Designing a minibinder against a DUF59 domain protein

The target is a DUF59 domain-containing protein from Micrococcales.

Target sequence: MTPPRTTAEPAGDERMRQLQAARDALSYVFDPELEVDLVNLGLVYGIEHDADGTIVLTLTLTTPECPLTHRIEQDIDFHLKHVVPAYRISWVWIPRWHEGLITEEGRDMLLTAGYRVSVRKFGL

Starting binder sequence: DEELIELLEEEIKILRAIIKILQKLAEEAGSKEVADIYYAMIYELYKEIKAIVKEIRRLRESQ

In silico complex, binder last:
């Protein structure tokens, strides 16, 4: 079935390593207005392999307008191009993002940033 | 400890101001190789910011 982890890494373990590596990389990809990473803002809805083995990053934004997607995509490319063999981004707007998805660390980062104008609708 | 937290918060503000300049330089870079230099610098600064945020939380919890 699957080989033991102590002797070899099975295909399933490599898939999990790739998913974790992608998530770790996204924790250093920042929303350029809020200056908090995508993971801590709750903007990463999923990371999974598709049928071809390509990692699909299912991402959203705090609003549906897209002036930020190009800048975020360049940052993702910098962080991921040498970490996983292939990836693509799937931008989604459903379910709608809400501030309850922000992690505790993300709230700490927002509070230390002084971005009250940028986050006024988040209730911070 | 309150004065230290305020100094650390000011350091974060300075680092974020530098990051905004670097983001603009990366966006205006004439090549991907130059843009990646700026992204590497931004990455190092965000690592520092995350460490400072963690330290501020630690200081607040130790009171």
């Amino acid at each position: 079935m699957t080989p033991p982890r102590t002797t070899a890494e099975p295909a399933g373990d490599e898939r999990m390593r790739q998913l974790q590596a992608a998530r770790d990389a996204l924790s250093y990809v920042f929303d350029p207005e809020l200056e908090v990473d995508l993971v801590n803002l709750g903007l990463v809805y999923g990371i999974e392999h598709d049928a071809d083995g390509t990692i699909v990053l299912t991402l959203t934004l705090t609003t549906p307008e897209c002036p930020l997607t190009h800048r975020i995509e360049q940052d993702i490319d910098f962080h991921l191009k040498h970490v996983v063999p292939a990836y693509r981004i799937s931008w989604v707007w459903i379910p709608r993002w809400h501030e309850g998805l922000i992690t505790e660390e993300g709230r700490d980062m927002l509070l230390t940033a002084g971005y009250r104008v940028s986050v006024r609708k988040f209730g911070l | 400890d309150e004065e230290l937290i305020e100094l650390l918060e000011e350091e974060i503000k300075i680092l974020r101001a530098i990051i905004k300049i670097l983001q603009k330089l990366a966006e205006e870079a004439g090549s991907k190789e130059v843009a990646d230099i700026y992204y590497a610098m931004i990455y190092e600064l965000y690592k520092e910011i995350k460490a400072i945020v963690k330290e501020i939380r630690r200081l607040r919890e130790s009171q």

All structures and outcomes here are computed predictions, and none has been confirmed by experiment.

Consider K24D, in the binder's first helix. Does it raise, lower, or preserve binding to the target? It is predicted to raise it. The lysine has no lasting contact, whereas the aspartate forms a salt bridge with the target's R71. Turning a positive charge negative beside an arginine probably accounts for the gain. This variant becomes the working design.

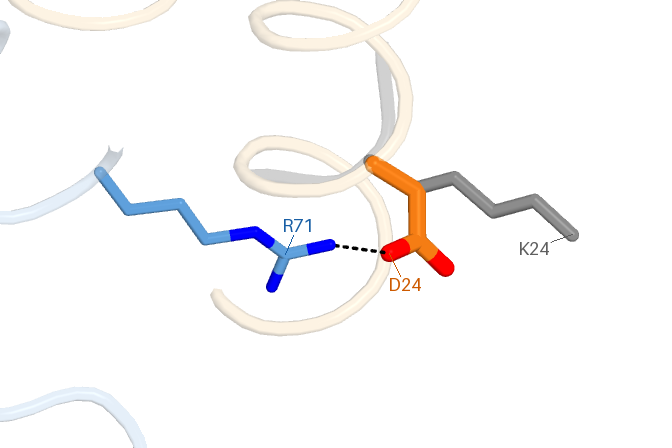
K24D beside the target's R71, with the old side chain in gray, the new one in orange and target residues in blue. Dashes in these pictures mark polar contacts in a single prediction; the discussion ignores those that don't recur across predictions.

Can you tell me if Y43E, in the second helix, compromises binding? Yes, predicted binding is severely compromised. The tyrosine rests against the target's Y28 and H79, and glutamate keeps only Y28. A broad ring can cover these side chains, while a carboxylate offers less surface and is costly to shield from water, which likely explains the loss. Y43 stays.

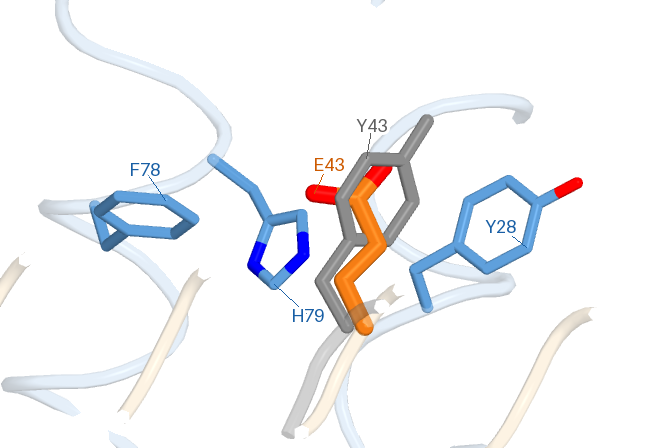
Y43E with the target's Y28, F78 and H79.

What happens to affinity when K20R is introduced into the first helix? Predicted affinity rises. Both residues form a salt bridge with the target's E35, so the contacts alone do not explain the difference. Arginine's flat guanidinium group may simply pair better with the carboxylate. R20 joins the working design.

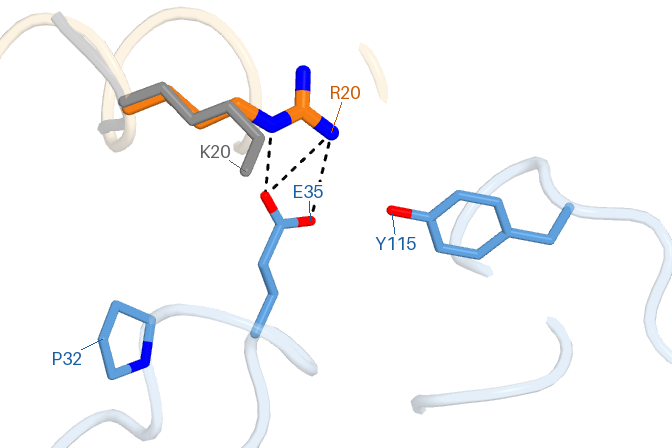
K20R with the target's P32, E35 and Y115.

Would Q23L in the first helix, together with Y46Q and K54R in the second, hurt the binder's grip? No, they are predicted to improve it. Q23 only grazes the target's F30, P32 and R71, whereas leucine settles against F30. K54 hardly reaches the target's E105, whereas arginine makes a salt bridge with it.

Position 46 actually gives up contacts. The tyrosine touches the target's Y28, F30, V36, D37 and M109 and hydrogen bonds to D37, while glutamine keeps only F30. Elsewhere, the binder's I42 now meets F30, and its R16 gains a hydrogen bond to the backbone of the target's E35. We cannot credit any one mutation, and all three enter the working design.

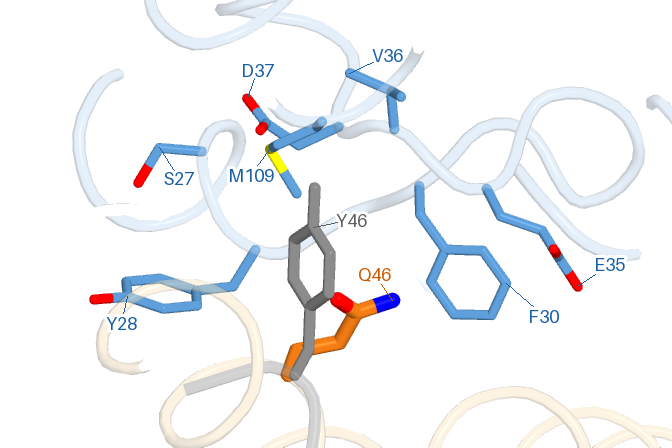
Y46Q with target residues including Y28, F30, V36, D37 and M109.

In the computational model, does E2Q tighten or loosen the complex? Neither; the modelled complex is about as tight as before. At the start of the first helix, neither side chain engages the target, so the lost charge seems to matter little. The working design keeps E2.

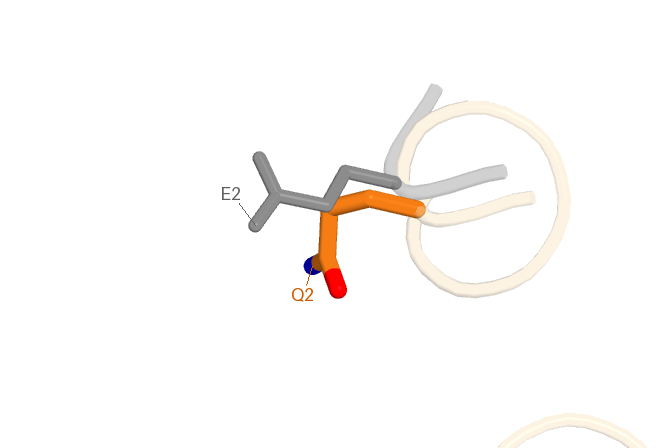
E2Q, with no target residue near enough to be shown.

Consider E9D, further along that helix. Does it raise, lower, or preserve binding? It preserves predicted binding. Glutamate has no stable partner, and the shorter aspartate merely brushes the target's T112, apparently too lightly to count. The mutation is not kept.

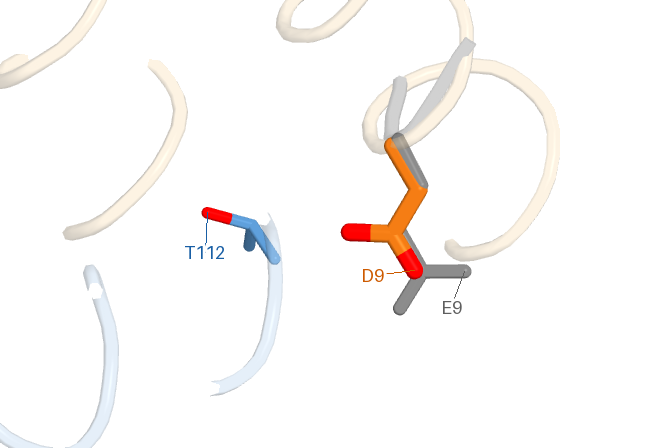
E9D near the target's T112.

Can you tell me if E6R, E9D and K32G together compromise binding? No, predicted binding is intact. In the first helix, position 6 stays clear of the target and D9 again skims the target's T112. In the second, glycine removes K32's salt bridge with the target's D77, but also its unfavorable closeness to the target's K81, and these effects may cancel. The binder's I19, L23 and I42 also leave the target's F30 as its K50 moves onto that ring. None of the three mutations is carried forward.

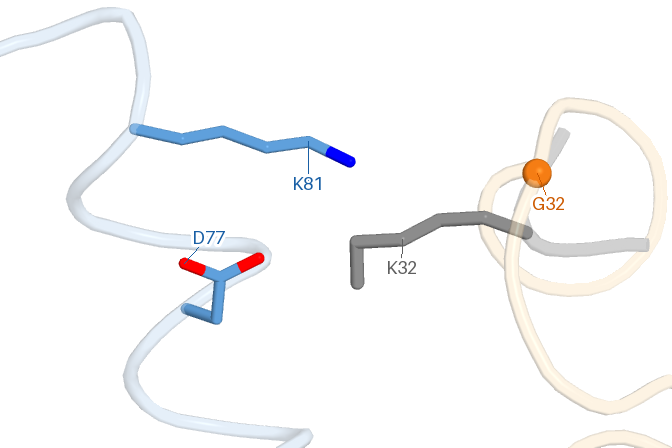
K32G with the target's D77 and K81.

What happens to affinity with I14T and I19V in the first helix and M41Q in the second? Predicted affinity holds steady. Positions 14 and 41 make no persistent contact before or after. The shorter valine loses I19's contact with the target's F30, and the binder's L23 and I42 again give way to K50 there. The ring appears able to exchange partners at little cost. The working design is unchanged.

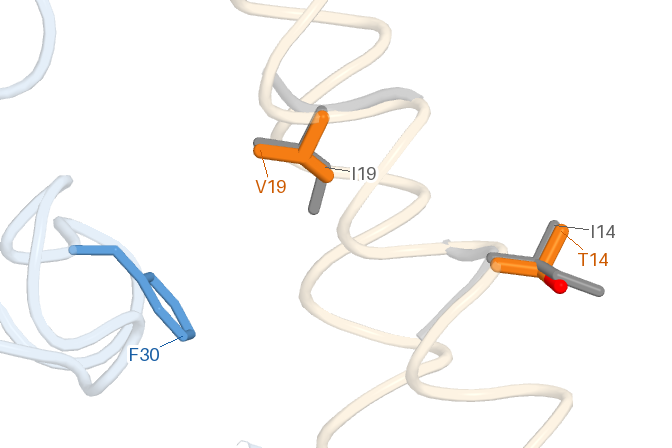
I19V and I14T, with the target's F30.

Would the E10R variant hurt the binder's grip? No, binding is expected to stay about the same. This first-helix position engages nothing on the target with either charge. A charge reversal seems to need a nearby partner to matter, as position 24 has. E10 stays.

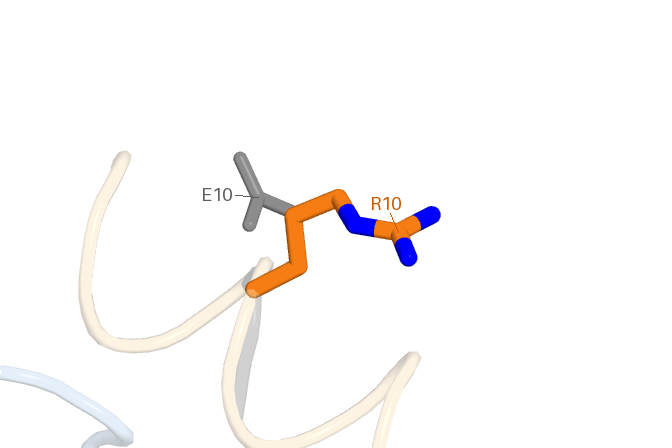
E10R, with no target residue close enough to draw.

In the model, does I52L tighten or loosen the complex? Neither, to any clear degree. One hydrophobic side chain replaces another of the same size in the second helix, and neither holds a contact with the target. The working design keeps I52.

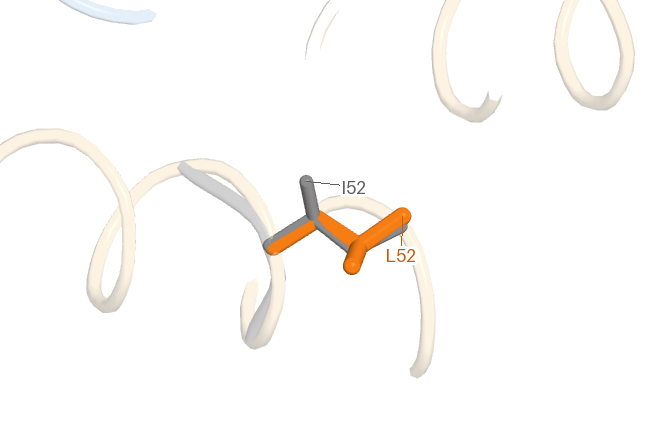
I52L, with no target residue in range to be shown.

Consider D36P, early in the second helix. Does it raise, lower, or preserve binding? It lowers predicted binding. The aspartate lies against the target's F78 and forms a salt bridge with its K81, while proline keeps only F78. The binder's K32 also moves away from the target's D77 and K81, and its E27 stops packing against the target's H70. Proline cannot donate a backbone hydrogen bond, so a disturbed helix may add to the cost of the missing charge. D36 stays.

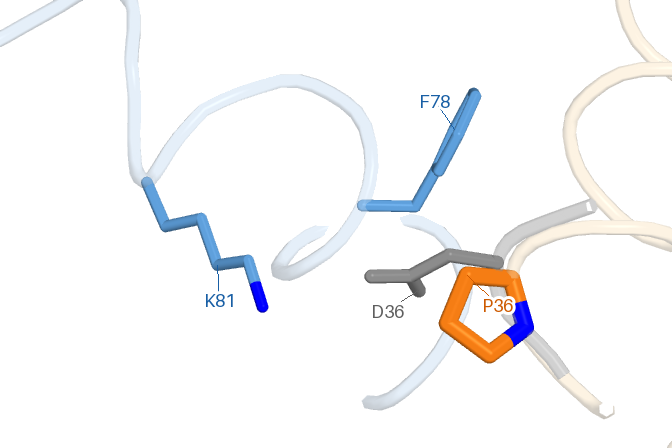
D36P with the target's F78 and K81.

Can you tell me if Y39L, a turn further on, compromises binding? No, predicted binding is essentially intact. The tyrosine hydrogen bonds to the target's Q74 and lies across Q74, D75 and F78. Leucine loses the hydrogen bond and D75 but still covers Q74 and F78, suggesting that hydrophobic bulk does most of the work here. With no gain, the working design keeps Y39.

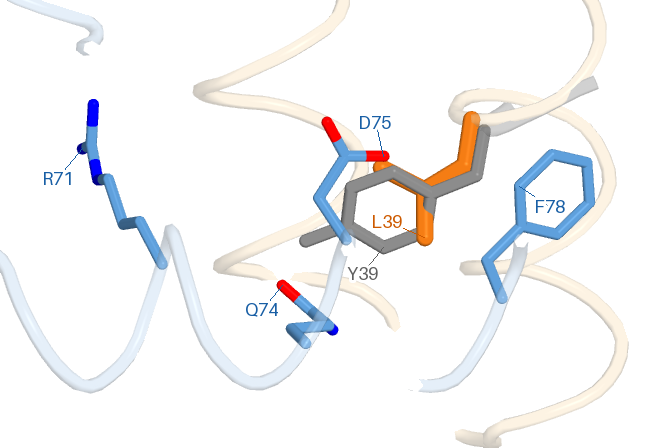
Y39L with the target's R71, Q74, D75 and F78.

What happens to affinity when Q46H is introduced into the second helix? Predicted affinity barely moves. Histidine keeps glutamine's contact with the target's F30 and adds a hydrogen bond to the backbone of the target's Y28. Meanwhile the binder's K50 takes over from I19, L23 and I42 on F30. The extra hydrogen bond brings no evident net benefit, and Q46 stays.

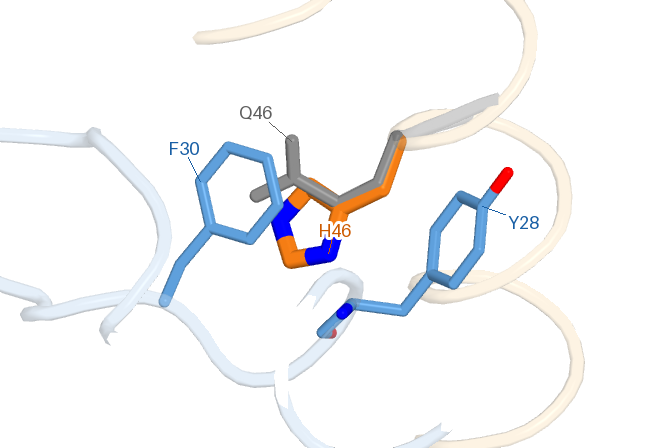
Q46H with the target's Y28 and F30.

Would the Y39F variant hurt the binder's grip? No, binding is expected to hold steady. Phenylalanine lacks the hydroxyl and loses the hydrogen bond to the target's Q74, yet still covers Q74, D75 and F78. The same exchange of partners around the target's F30 recurs. As with leucine, the hydrogen bond looks dispensable. The mutation is not adopted.

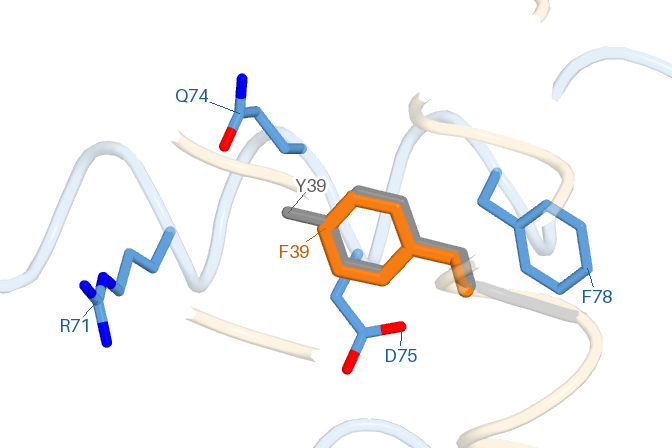
Y39F with the target's R71, Q74, D75 and F78.

In the model, do I14T, I52L and S62A together tighten or loosen the complex? Neither; predicted binding is much the same. Position 14 in the first helix and positions 52 and 62 in the second have no regular contact with the target in either form, which probably explains the indifference. The working design stands.

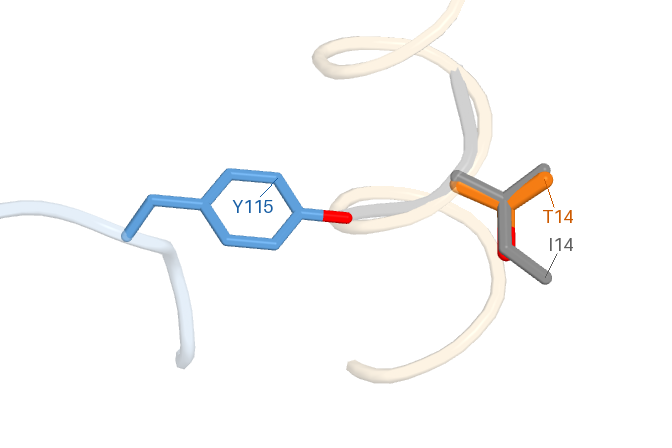
I14T with the target's Y115.

Consider I12L, R16F and L23K, all in the first helix. Do they raise, lower, or preserve binding? They lower predicted binding sharply. In the working design, I12 touches the target's T112 and L23 its F30. R16 lies against the target's E35 and A113 and hydrogen bonds to T112 and the backbones of E35 and M109. The variant cannot be placed reliably on the target, so we have no new contacts to read. Phenylalanine cannot make those hydrogen bonds, and lysine brings charge to a hydrophobic contact, but the blame cannot be divided. All three are dropped.

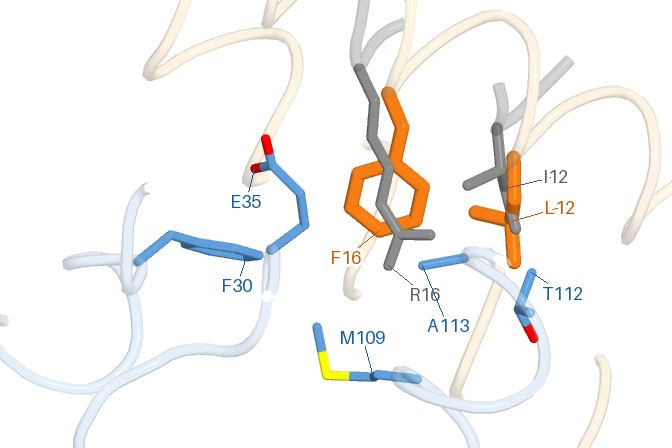
R16F and I12L with the target's F30, E35, M109, T112 and A113.

Can you tell me if R54N, late in the second helix, compromises binding? Yes, predicted binding weakens. Arginine forms a salt bridge with the target's E105, whereas the short, neutral asparagine finds no partner. The binder's V53 also loses the target's D108, though its Y43 gains the target's F78. The missing salt bridge is the likeliest cause, and R54 stays.

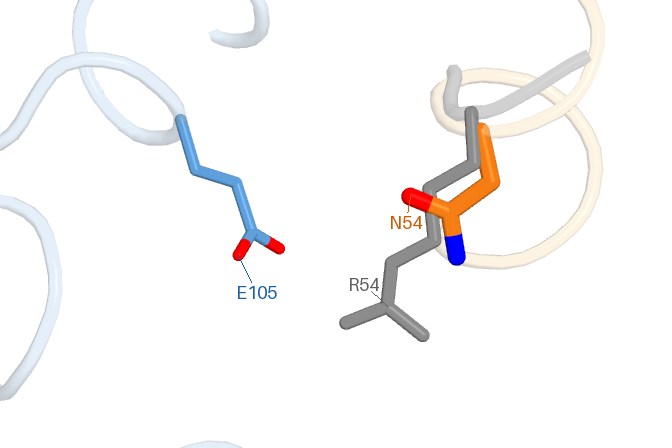
R54N with the target's E105.

What happens to affinity when D24S, Y39N and K50M are introduced together? Predicted affinity falls steeply. Serine loses D24's salt bridge with the target's R71. Asparagine trades Y39's contacts with the target's Q74, D75 and F78 for a hydrogen bond to R71. In the second helix, methionine at 50 touches the target's Y28, F30, D37 and M109, but lacks lysine's salt bridge with D37 and hydrogen bond to the backbone of the target's S27.

The whole binder shifts. Its K13 reaches the target's T112 and its Y43 the target's D75, while its I19 and L23 leave F30 and its E27 loses a hydrogen bond to the target's H70. Losing several anchors at once is a plausible cause, though none is singled out. The working design takes none of these mutations.

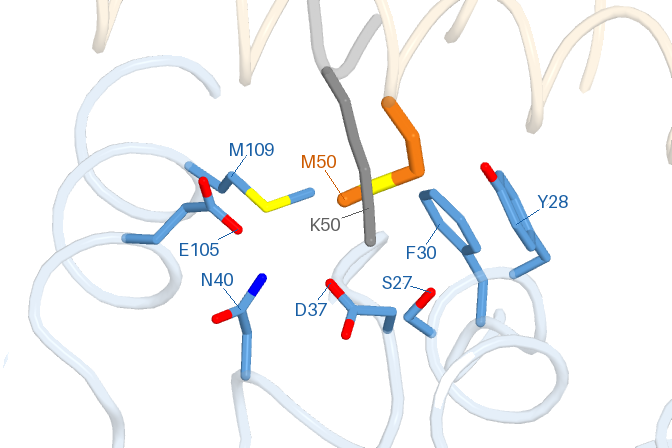
K50M with target residues including S27, Y28, F30, D37 and M109.

Would the R16K variant hurt the binder's grip? Yes, it is predicted to weaken binding. Lysine still touches the target's E35 and hydrogen bonds to the backbone of its M109, but loses the A113 contact and the hydrogen bonds to T112 and the E35 backbone. The binder's I42 also slips off the target's F30. Since the charge is the same, arginine's ability to reach several hydrogen bond acceptors at once is probably what matters. R16 stays.

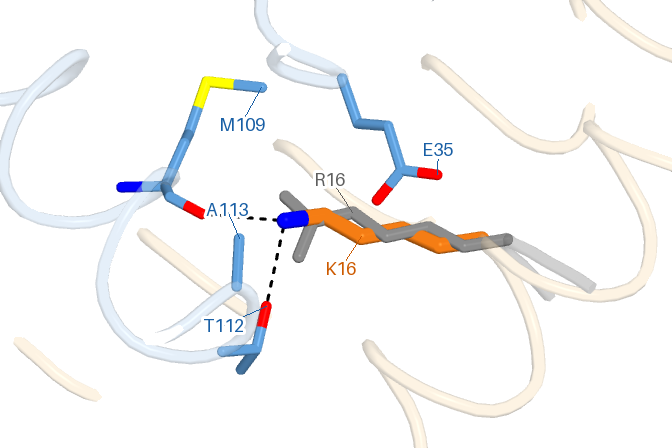
R16K with the target's E35, M109, T112 and A113.

The best design overall therefore carries K20R, Q23L, K24D, Y46Q and K54R, and is predicted to bind far better than the starting binder.

Final binder sequence: DEELIELLEEEIKILRAIIRILLDLAEEAGSKEVADIYYAMIYELQKEIKAIVREIRRLRESQ

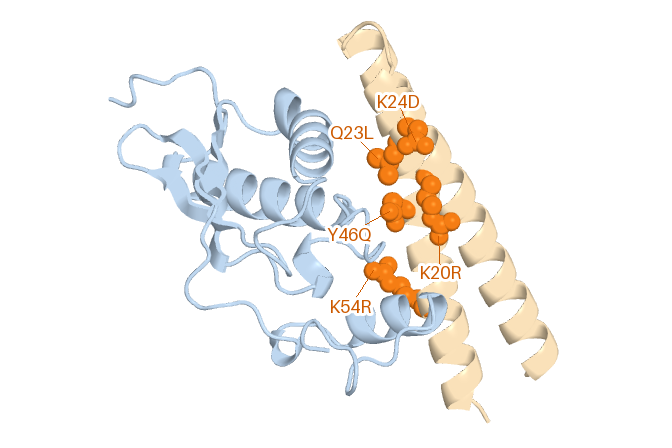
The final complex, with the target in pale blue, the binder in pale orange and the side chains that differ from the start as orange spheres.

So what does this target want from a binder? In the first helix, the predictions favor arginine over lysine at both 16 and 20, around the target's E35, and aspartate at 24, facing the target's R71. In the second, they favor tyrosine at 43 against the target's Y28 and H79, aspartate at 36 beside its K81, and arginine at 54 reaching its E105. Binder position 39 accepts tyrosine, phenylalanine or leucine over the target's Q74 and F78. The binder's I19, L23, I42 and Q46 surround the target's F30, in an arrangement that seems flexible. Lysine at 50, paired with the target's D37, looks worth keeping, although it was changed only alongside other positions.

The predictions argue against glutamate at 43, proline at 36, a short neutral residue at 54, and stripping several anchors together. They offer little reward for changing positions away from the interface, and favor complementary charges around well-covered aromatic side chains on the target.